# Side-chain swaps in a minibinder for flagellar FliJ

The starting design is a 64-residue minibinder that lays two helices against a helical surface of the flagellar protein FliJ.

Target sequence: MDQTIKTLQLLKQLRSRAVSELTGQLSQQKQLCQRYQNNIDALTSLNDDTQVKPGDSPILMNNQSHYKNHLRYLINWQQQEFAMADNQAKVLQENLVKEACREKTVELVLDEQKSDIALEEDRKQQKVTDALSAQCWLRGR

Starting binder sequence: SKEEKKKEKLQKEVLESFIEELKSGSEHGKEFKESLKSFIKYIKSQGEKSKDMKELLKEVEKLL

The binder's first helix lies along FliJ's Asn39, Ala42, Leu43 and Leu46, and reaches Trp77. Its second covers the target stretch from Tyr67 to Trp77. All structures and outcomes here are computed, with no binding measured. Each variant is compared with the working design, the best so far, and swaps always refer to binder residues.

## 1. L10K+F39W

Binder Leu10 touches target Ala42 and Leu46, while Phe39 touches Leu46, Tyr67 and Leu71. What do lysine and tryptophan do here?

Prediction: Binding weakens sharply, and no reliable pose emerges. Charge on a nonpolar patch or an oversized ring could be responsible.

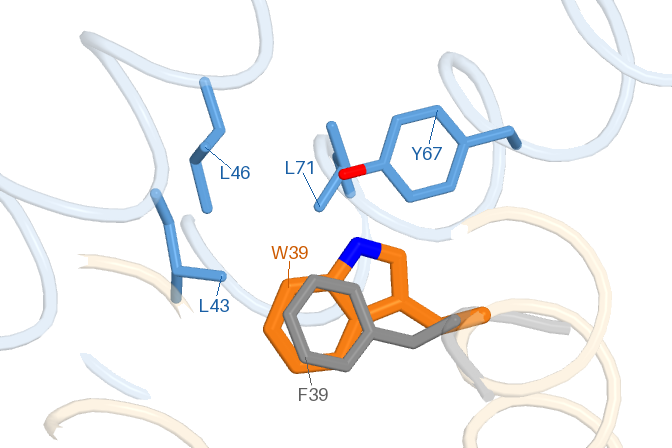
F39W overlaid on the earlier pose near target Leu46, Tyr67 and Leu71, with the old side chain gray, the new orange and target residues blue. Throughout, dashed lines are the polar contacts of just the one model drawn; the discussion ignores those that don't recur across predictions.

## 2. E31D+S35E

Binder Glu31 rests on target Tyr73; Ser35 hydrogen-bonds to His70 and touches Tyr73 and Leu74. How does this acidic pair fare?

Prediction: Affinity decreases greatly, with docking uncertain. A carboxylate beside the target's Leu74 may be costly to bury.

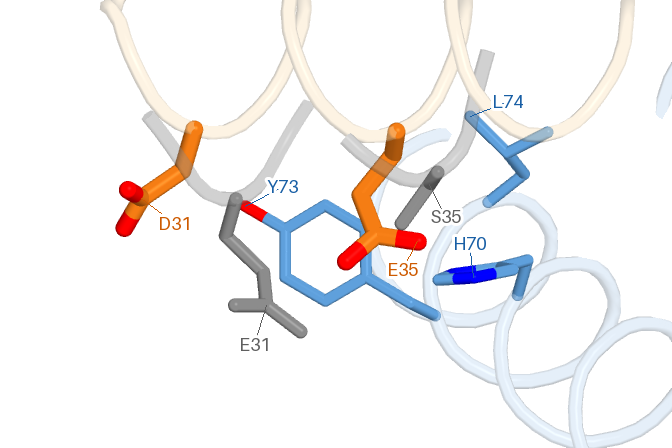
E31D+S35E beside target His70, Tyr73 and Leu74.

## 3. E31L+Y42I

Binder Glu31 and Tyr42 meet target Tyr73 and Tyr67, respectively. What about aliphatic replacements?

Prediction: The pair is predicted to weaken binding and has no dependable pose. Isoleucine may cover Tyr67 less well than a ring does.

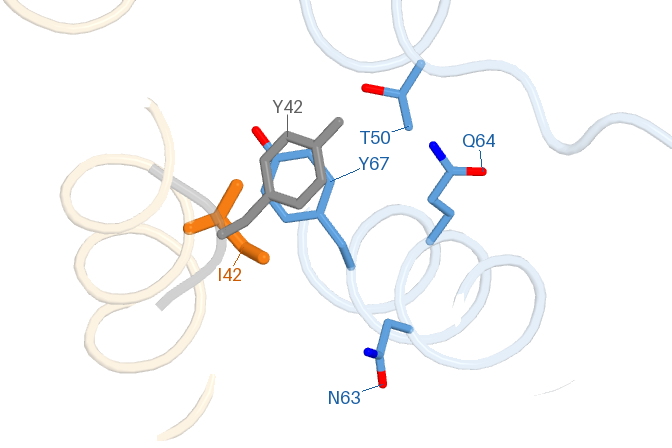
Y42I near target Asn63, Gln64 and Tyr67.

## 4. S35N+Y42H

Binder Ser35 hydrogen-bonds to target His70, and Tyr42 lies against Tyr67. What happens with asparagine and histidine?

Prediction: Affinity decreases. Both new residues keep the old partners, including the hydrogen bond, so the contacts leave the decline unexplained.

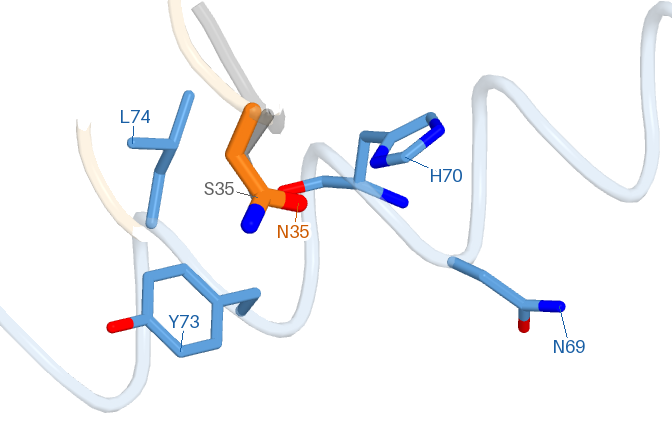
S35N beside target His70, Tyr73 and Leu74.

## 5. E31R+F39Y

Binder Glu31 touches target Tyr73, and Phe39 sits among Leu46, Tyr67 and Leu71. What follows a charge reversal and an added hydroxyl?

Prediction: Binding weakens, and the placement is unreliable. The hydroxyl may lack a partner among the leucines, though arginine could also be responsible.

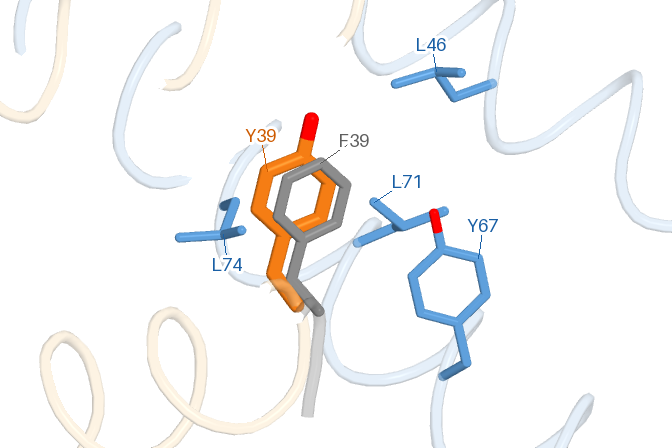
F39Y among target Leu46, Tyr67 and Leu71.

## 6. L10Y+E31L

Binder Leu10 covers target Ala42 and Leu46, and Glu31 meets Tyr73. How do tyrosine and leucine compare?

Prediction: Affinity decreases steeply, without a settled pose. Tyrosine may be too bulky for its site, but the two effects cannot be separated.

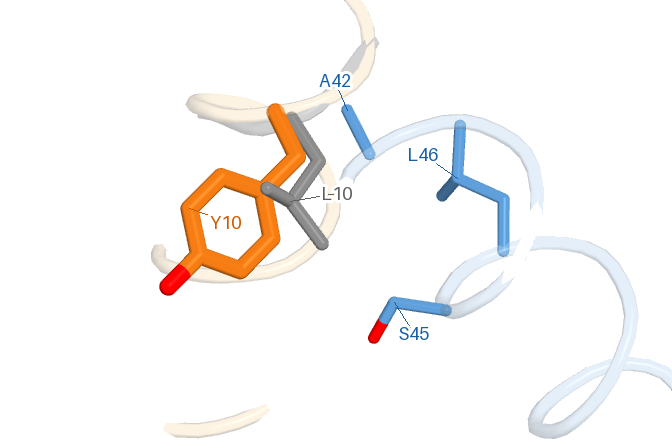
L10Y overlaid on the earlier pose near target Ala42 and Leu46.

## 7. S35H

Binder Ser35 nestles against target His70, Tyr73 and Leu74. What does histidine do there?

Prediction: This swap alone weakens binding and leaves the pose in doubt. A ring probably needs more room than these neighbours allow.

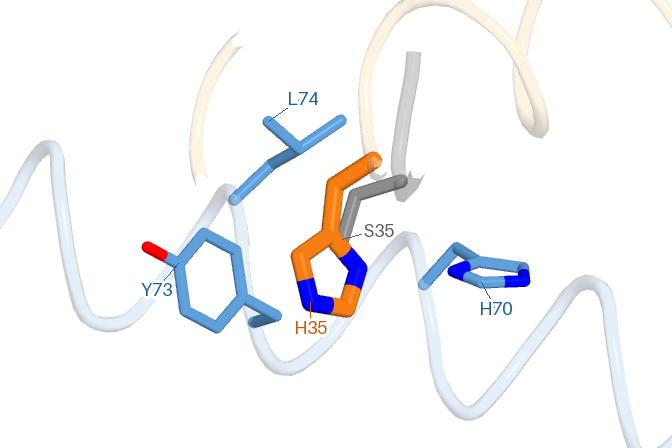
S35H beside target His70, Tyr73 and Leu74.

## 8. S17D+K41R

Binder Ser17 hydrogen-bonds to target Asn39, whereas Lys41 has no lasting contact. What do aspartate and arginine bring?

Prediction: Binding weakens greatly, and no convincing complex forms. Aspartate is the likelier cause, since it replaces a contacting hydroxyl with a charged group that only accepts hydrogen bonds.

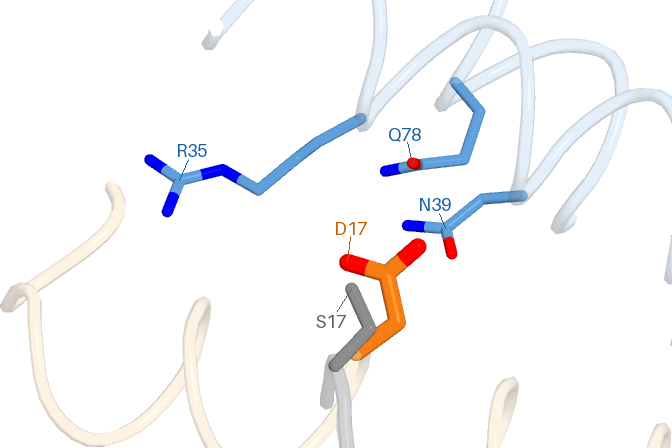
S17D overlaid on the earlier pose near target Arg35 and Asn39.

## 9. L10H+E31D

Binder Leu10 contacts target Ala42 and Leu46; Glu31 contacts Tyr73. What comes of a polar ring and a shorter acid?

Prediction: Affinity decreases by a wide margin, with no trustworthy pose. Histidine may suit the nonpolar patch poorly, and aspartate may fall short of Tyr73.

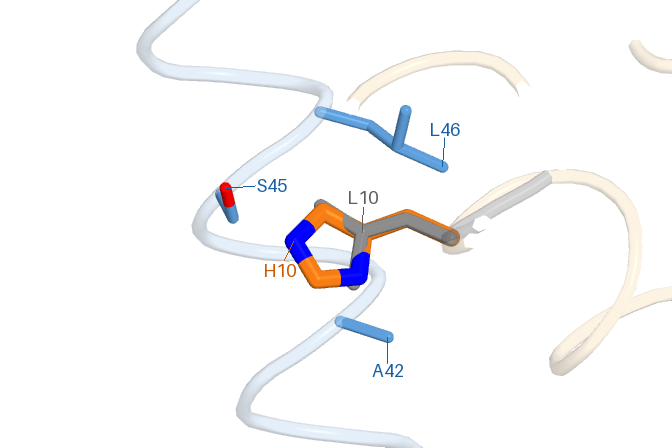
L10H near target Ala42, Ser45 and Leu46.

## 10. L10F+F39T

Binder Leu10 and Phe39 both touch target Leu46. What if the first gains a ring and the second loses one?

Prediction: Binding weakens markedly, and docking is unresolved. Phenylalanine could crowd position 10, while threonine could leave a gap at 39.

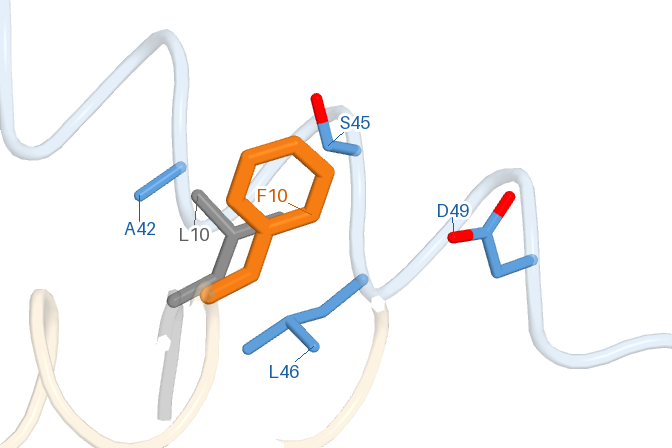
L10F near target Ala42, Leu46 and Asp49.

## 11. F39M

Binder Phe39 meets target Leu46, Tyr67 and Leu71. How does methionine fare?

Prediction: Affinity increases, and this variant becomes the working design. Met39 retains only the Tyr67 contact, so added packing is not the explanation. A flexible nonpolar chain may let the helices settle more easily than a rigid ring does.

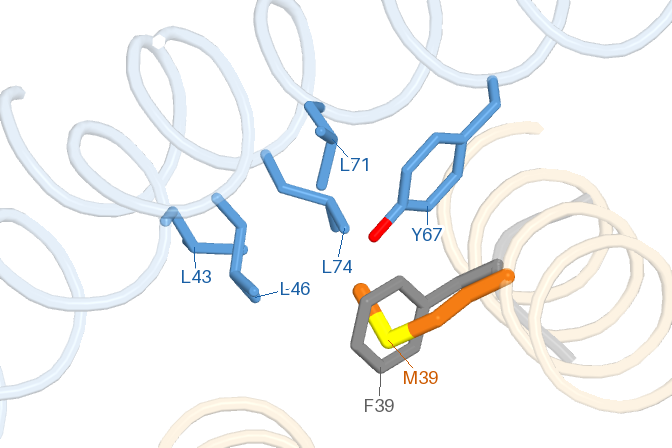
F39M among target Leu43, Tyr67 and Leu71.

## 12. Q46I

Binder Gln46 sits in a loop with no persistent target contact. What does isoleucine change?

Prediction: Affinity is essentially unchanged, and the swap is not kept. Isoleucine also finds no steady partner, which probably explains the indifference.

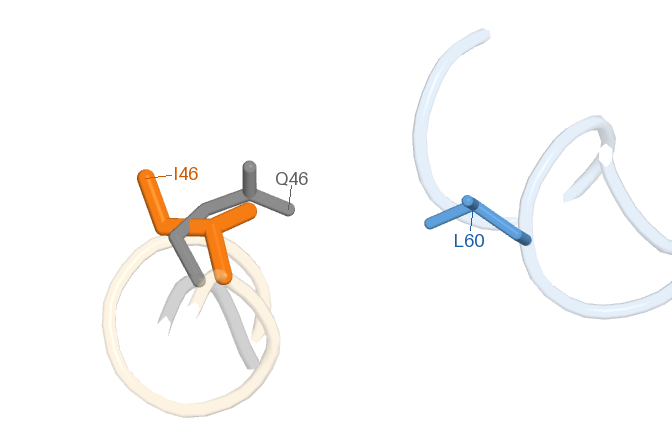
Q46I with target Leu60.

## 13. F18W+S38G

Binder Phe18 lies against target Leu74, Trp77 and Gln78, and Ser38 against His70. What happens when one grows and the other shrinks?

Prediction: The pair is predicted to strengthen binding and joins the working design. Trp18 keeps Leu74 and Trp77, reaches Leu43 and hydrogen-bonds to Gln78, while Gly38 only grazes His70. Binder Lys7 and Ser17 gain packing on target Leu46 and Arg35, respectively; binder Glu21 leaves Trp77, and Ser35 loses its hydrogen bond to His70. Tryptophan's broad ring and NH donor plausibly help, though glycine may contribute.

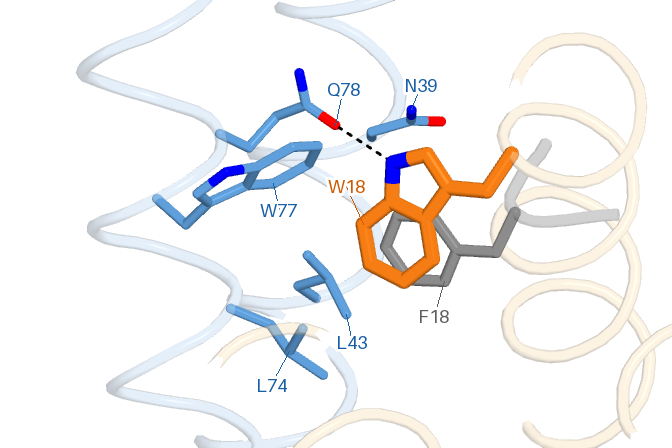
F18W among target Leu43, Leu74, Trp77 and Gln78.

## 14. F32M+G38D

Binder Phe32 rests on target Leu74 and Trp77, and Gly38 brushes His70. What do methionine and aspartate do?

Prediction: Affinity decreases sharply, and the pose becomes uncertain. Lost aromatic packing or a charge crowded against His70 could account for it.

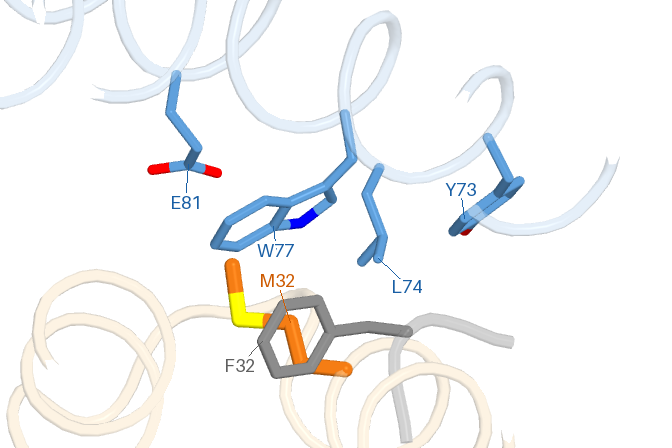
F32M overlaid on the earlier pose near target Leu74 and Trp77.

## 15. E13L+E21D

Binder Glu13 skims target Asn39, while Glu21 now forms a salt bridge with Arg35 and a hydrogen bond with Tyr36. How do leucine and aspartate compare?

Prediction: Binding strengthens, and both swaps are carried forward. Leu13 packs against target Asn38, and Asp21 keeps the salt bridge without the Tyr36 bond. Extra packing and a shorter, less mobile acid may both help.

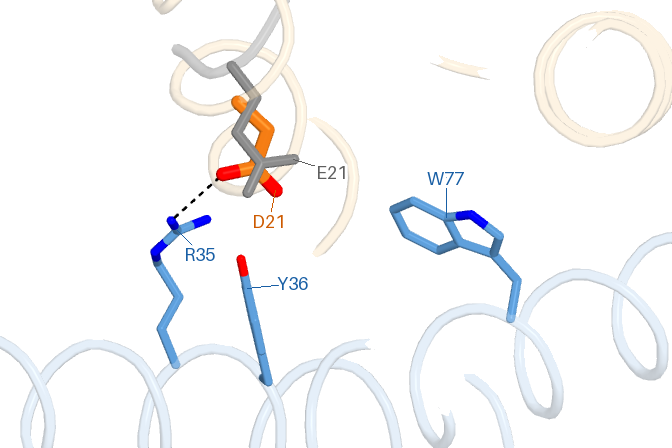
E21D near target Arg35, Tyr36 and Trp77.

## 16. D21E+L36Y

Binder Asp21 pairs with target Arg35, and Leu36 hardly reaches Leu74. What follows when both grow?

Prediction: Binding weakens greatly. Tyr36 of the binder meets target Leu74 and Trp77, but Glu21 trades its salt bridge for contact with Trp77. Binder Ser17 loses its hydrogen bonds to Arg35, and Leu13 leaves Asn38. Since glutamate formed the bridge earlier, the new tyrosine may be displacing the first helix.

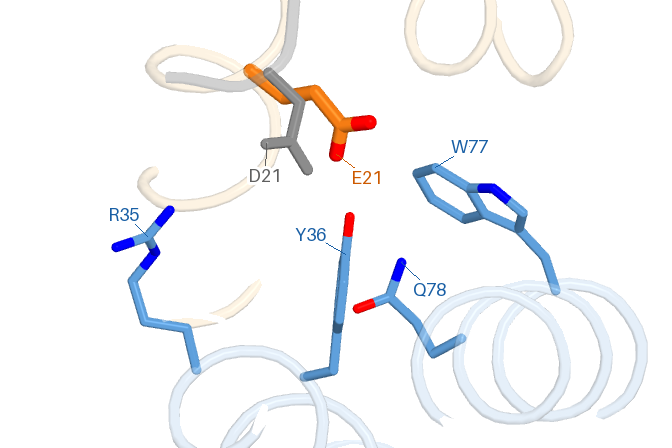
D21E near target Arg35, Tyr36 and Trp77.

## 17. S35A+G38S

Binder Ser35 touches target His70, Tyr73 and Leu74, with Gly38 just reaching His70. What if one loses a hydroxyl and the other gains one?

Prediction: Affinity decreases. Ser38 hydrogen-bonds to His70, but Ala35 loses Tyr73. Binder Ser17 and Trp18 give up hydrogen bonds to target Arg35 and Gln78, and Met39 loses a contact with Leu43. One new bond apparently cannot offset these losses.

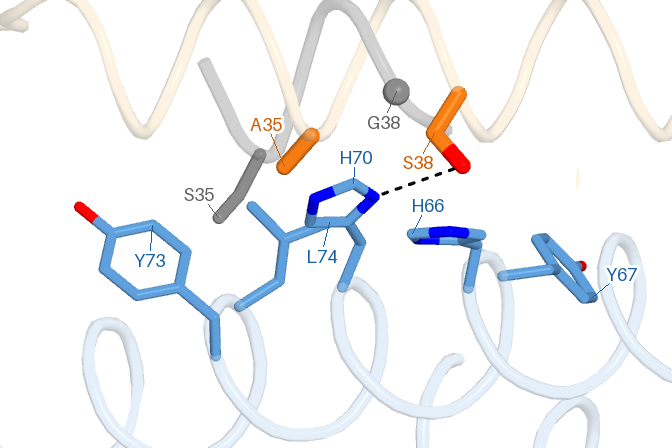
S35A+G38S beside target His70, Tyr73 and Leu74.

## 18. L10V

Binder Leu10 sits on target Ala42 and Leu46. How does valine do?

Prediction: Binding weakens. Valine keeps both partners, but binder Lys7 loses Leu46 and Leu13 loses Asn38. Branching next to the backbone may disturb the helix's fit.

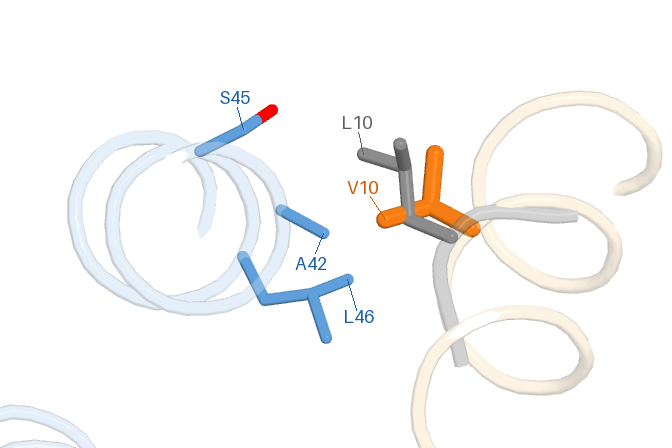
L10V near target Ala42, Ser45 and Leu46.

## 19. L10A+L13I

Binder Leu10 contacts target Ala42 and Leu46, and Leu13 contacts Asn38. What about alanine and isoleucine?

Prediction: Affinity holds about level, and the working design stays as it is. Ala10 retains both partners, while Ile13 touches Ala42 as well as Asn38. Isoleucine may compensate for the smaller neighbour, or helix-friendly alanine may simply suffice.

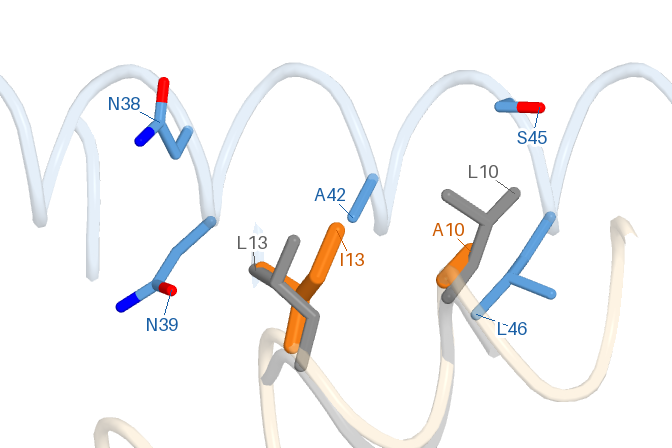
L10A+L13I near target Asn38, Ala42 and Leu46.

## What FliJ wants from a binder

The best design carries E13L+F18W+E21D+S38G+F39M. It has a confidently modelled interface and is predicted to bind far more strongly than the starting design.

Final binder sequence: SKEEKKKEKLQKLVLESWIEDLKSGSEHGKEFKESLKGMIKYIKSQGEKSKDMKELLKEVEKLL

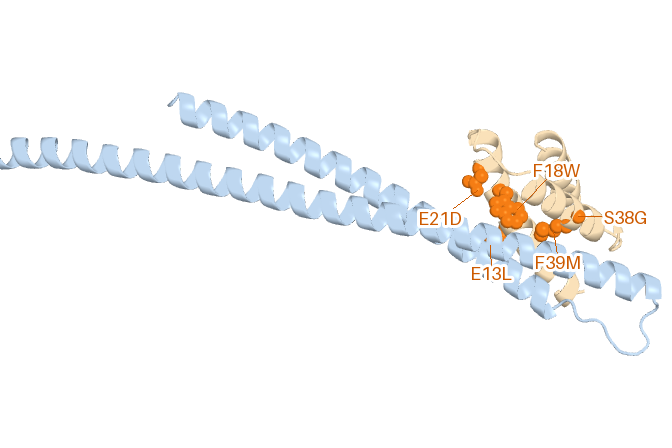
The final complex, with the target pale blue, the binder pale orange and side chains that differ from the start as orange spheres.

The predictions favor a nonpolar centre. Binder Trp18 and Phe32 cover target Leu74 and Trp77, with Trp18 also hydrogen-bonding to Gln78. Flexible Met39, the only gain isolated by a single swap, ends up touching target Leu43, Tyr67, Leu71 and Leu74. Binder Leu10 and Val14 extend the packing over target Ala42, Leu43 and Leu46.

Around this centre, they favor binder Ser17 for hydrogen bonds to target Arg35 and Asn39, a short acid at 21 for Arg35, and an aliphatic residue at 13 against Asn38. Small binder residues, Ser35 and Gly38, suit the surface around target His70, while Glu31 and Tyr42 rest on target Tyr73 and Tyr67.

The predictions discourage rings, charge or valine at binder position 10, larger side chains at 35, tyrosine at 36, aspartate at 17 or 38, and bigger rings or threonine at 39. Most of these warnings come from paired swaps, so they are less certain than those against valine at 10 and histidine at 35.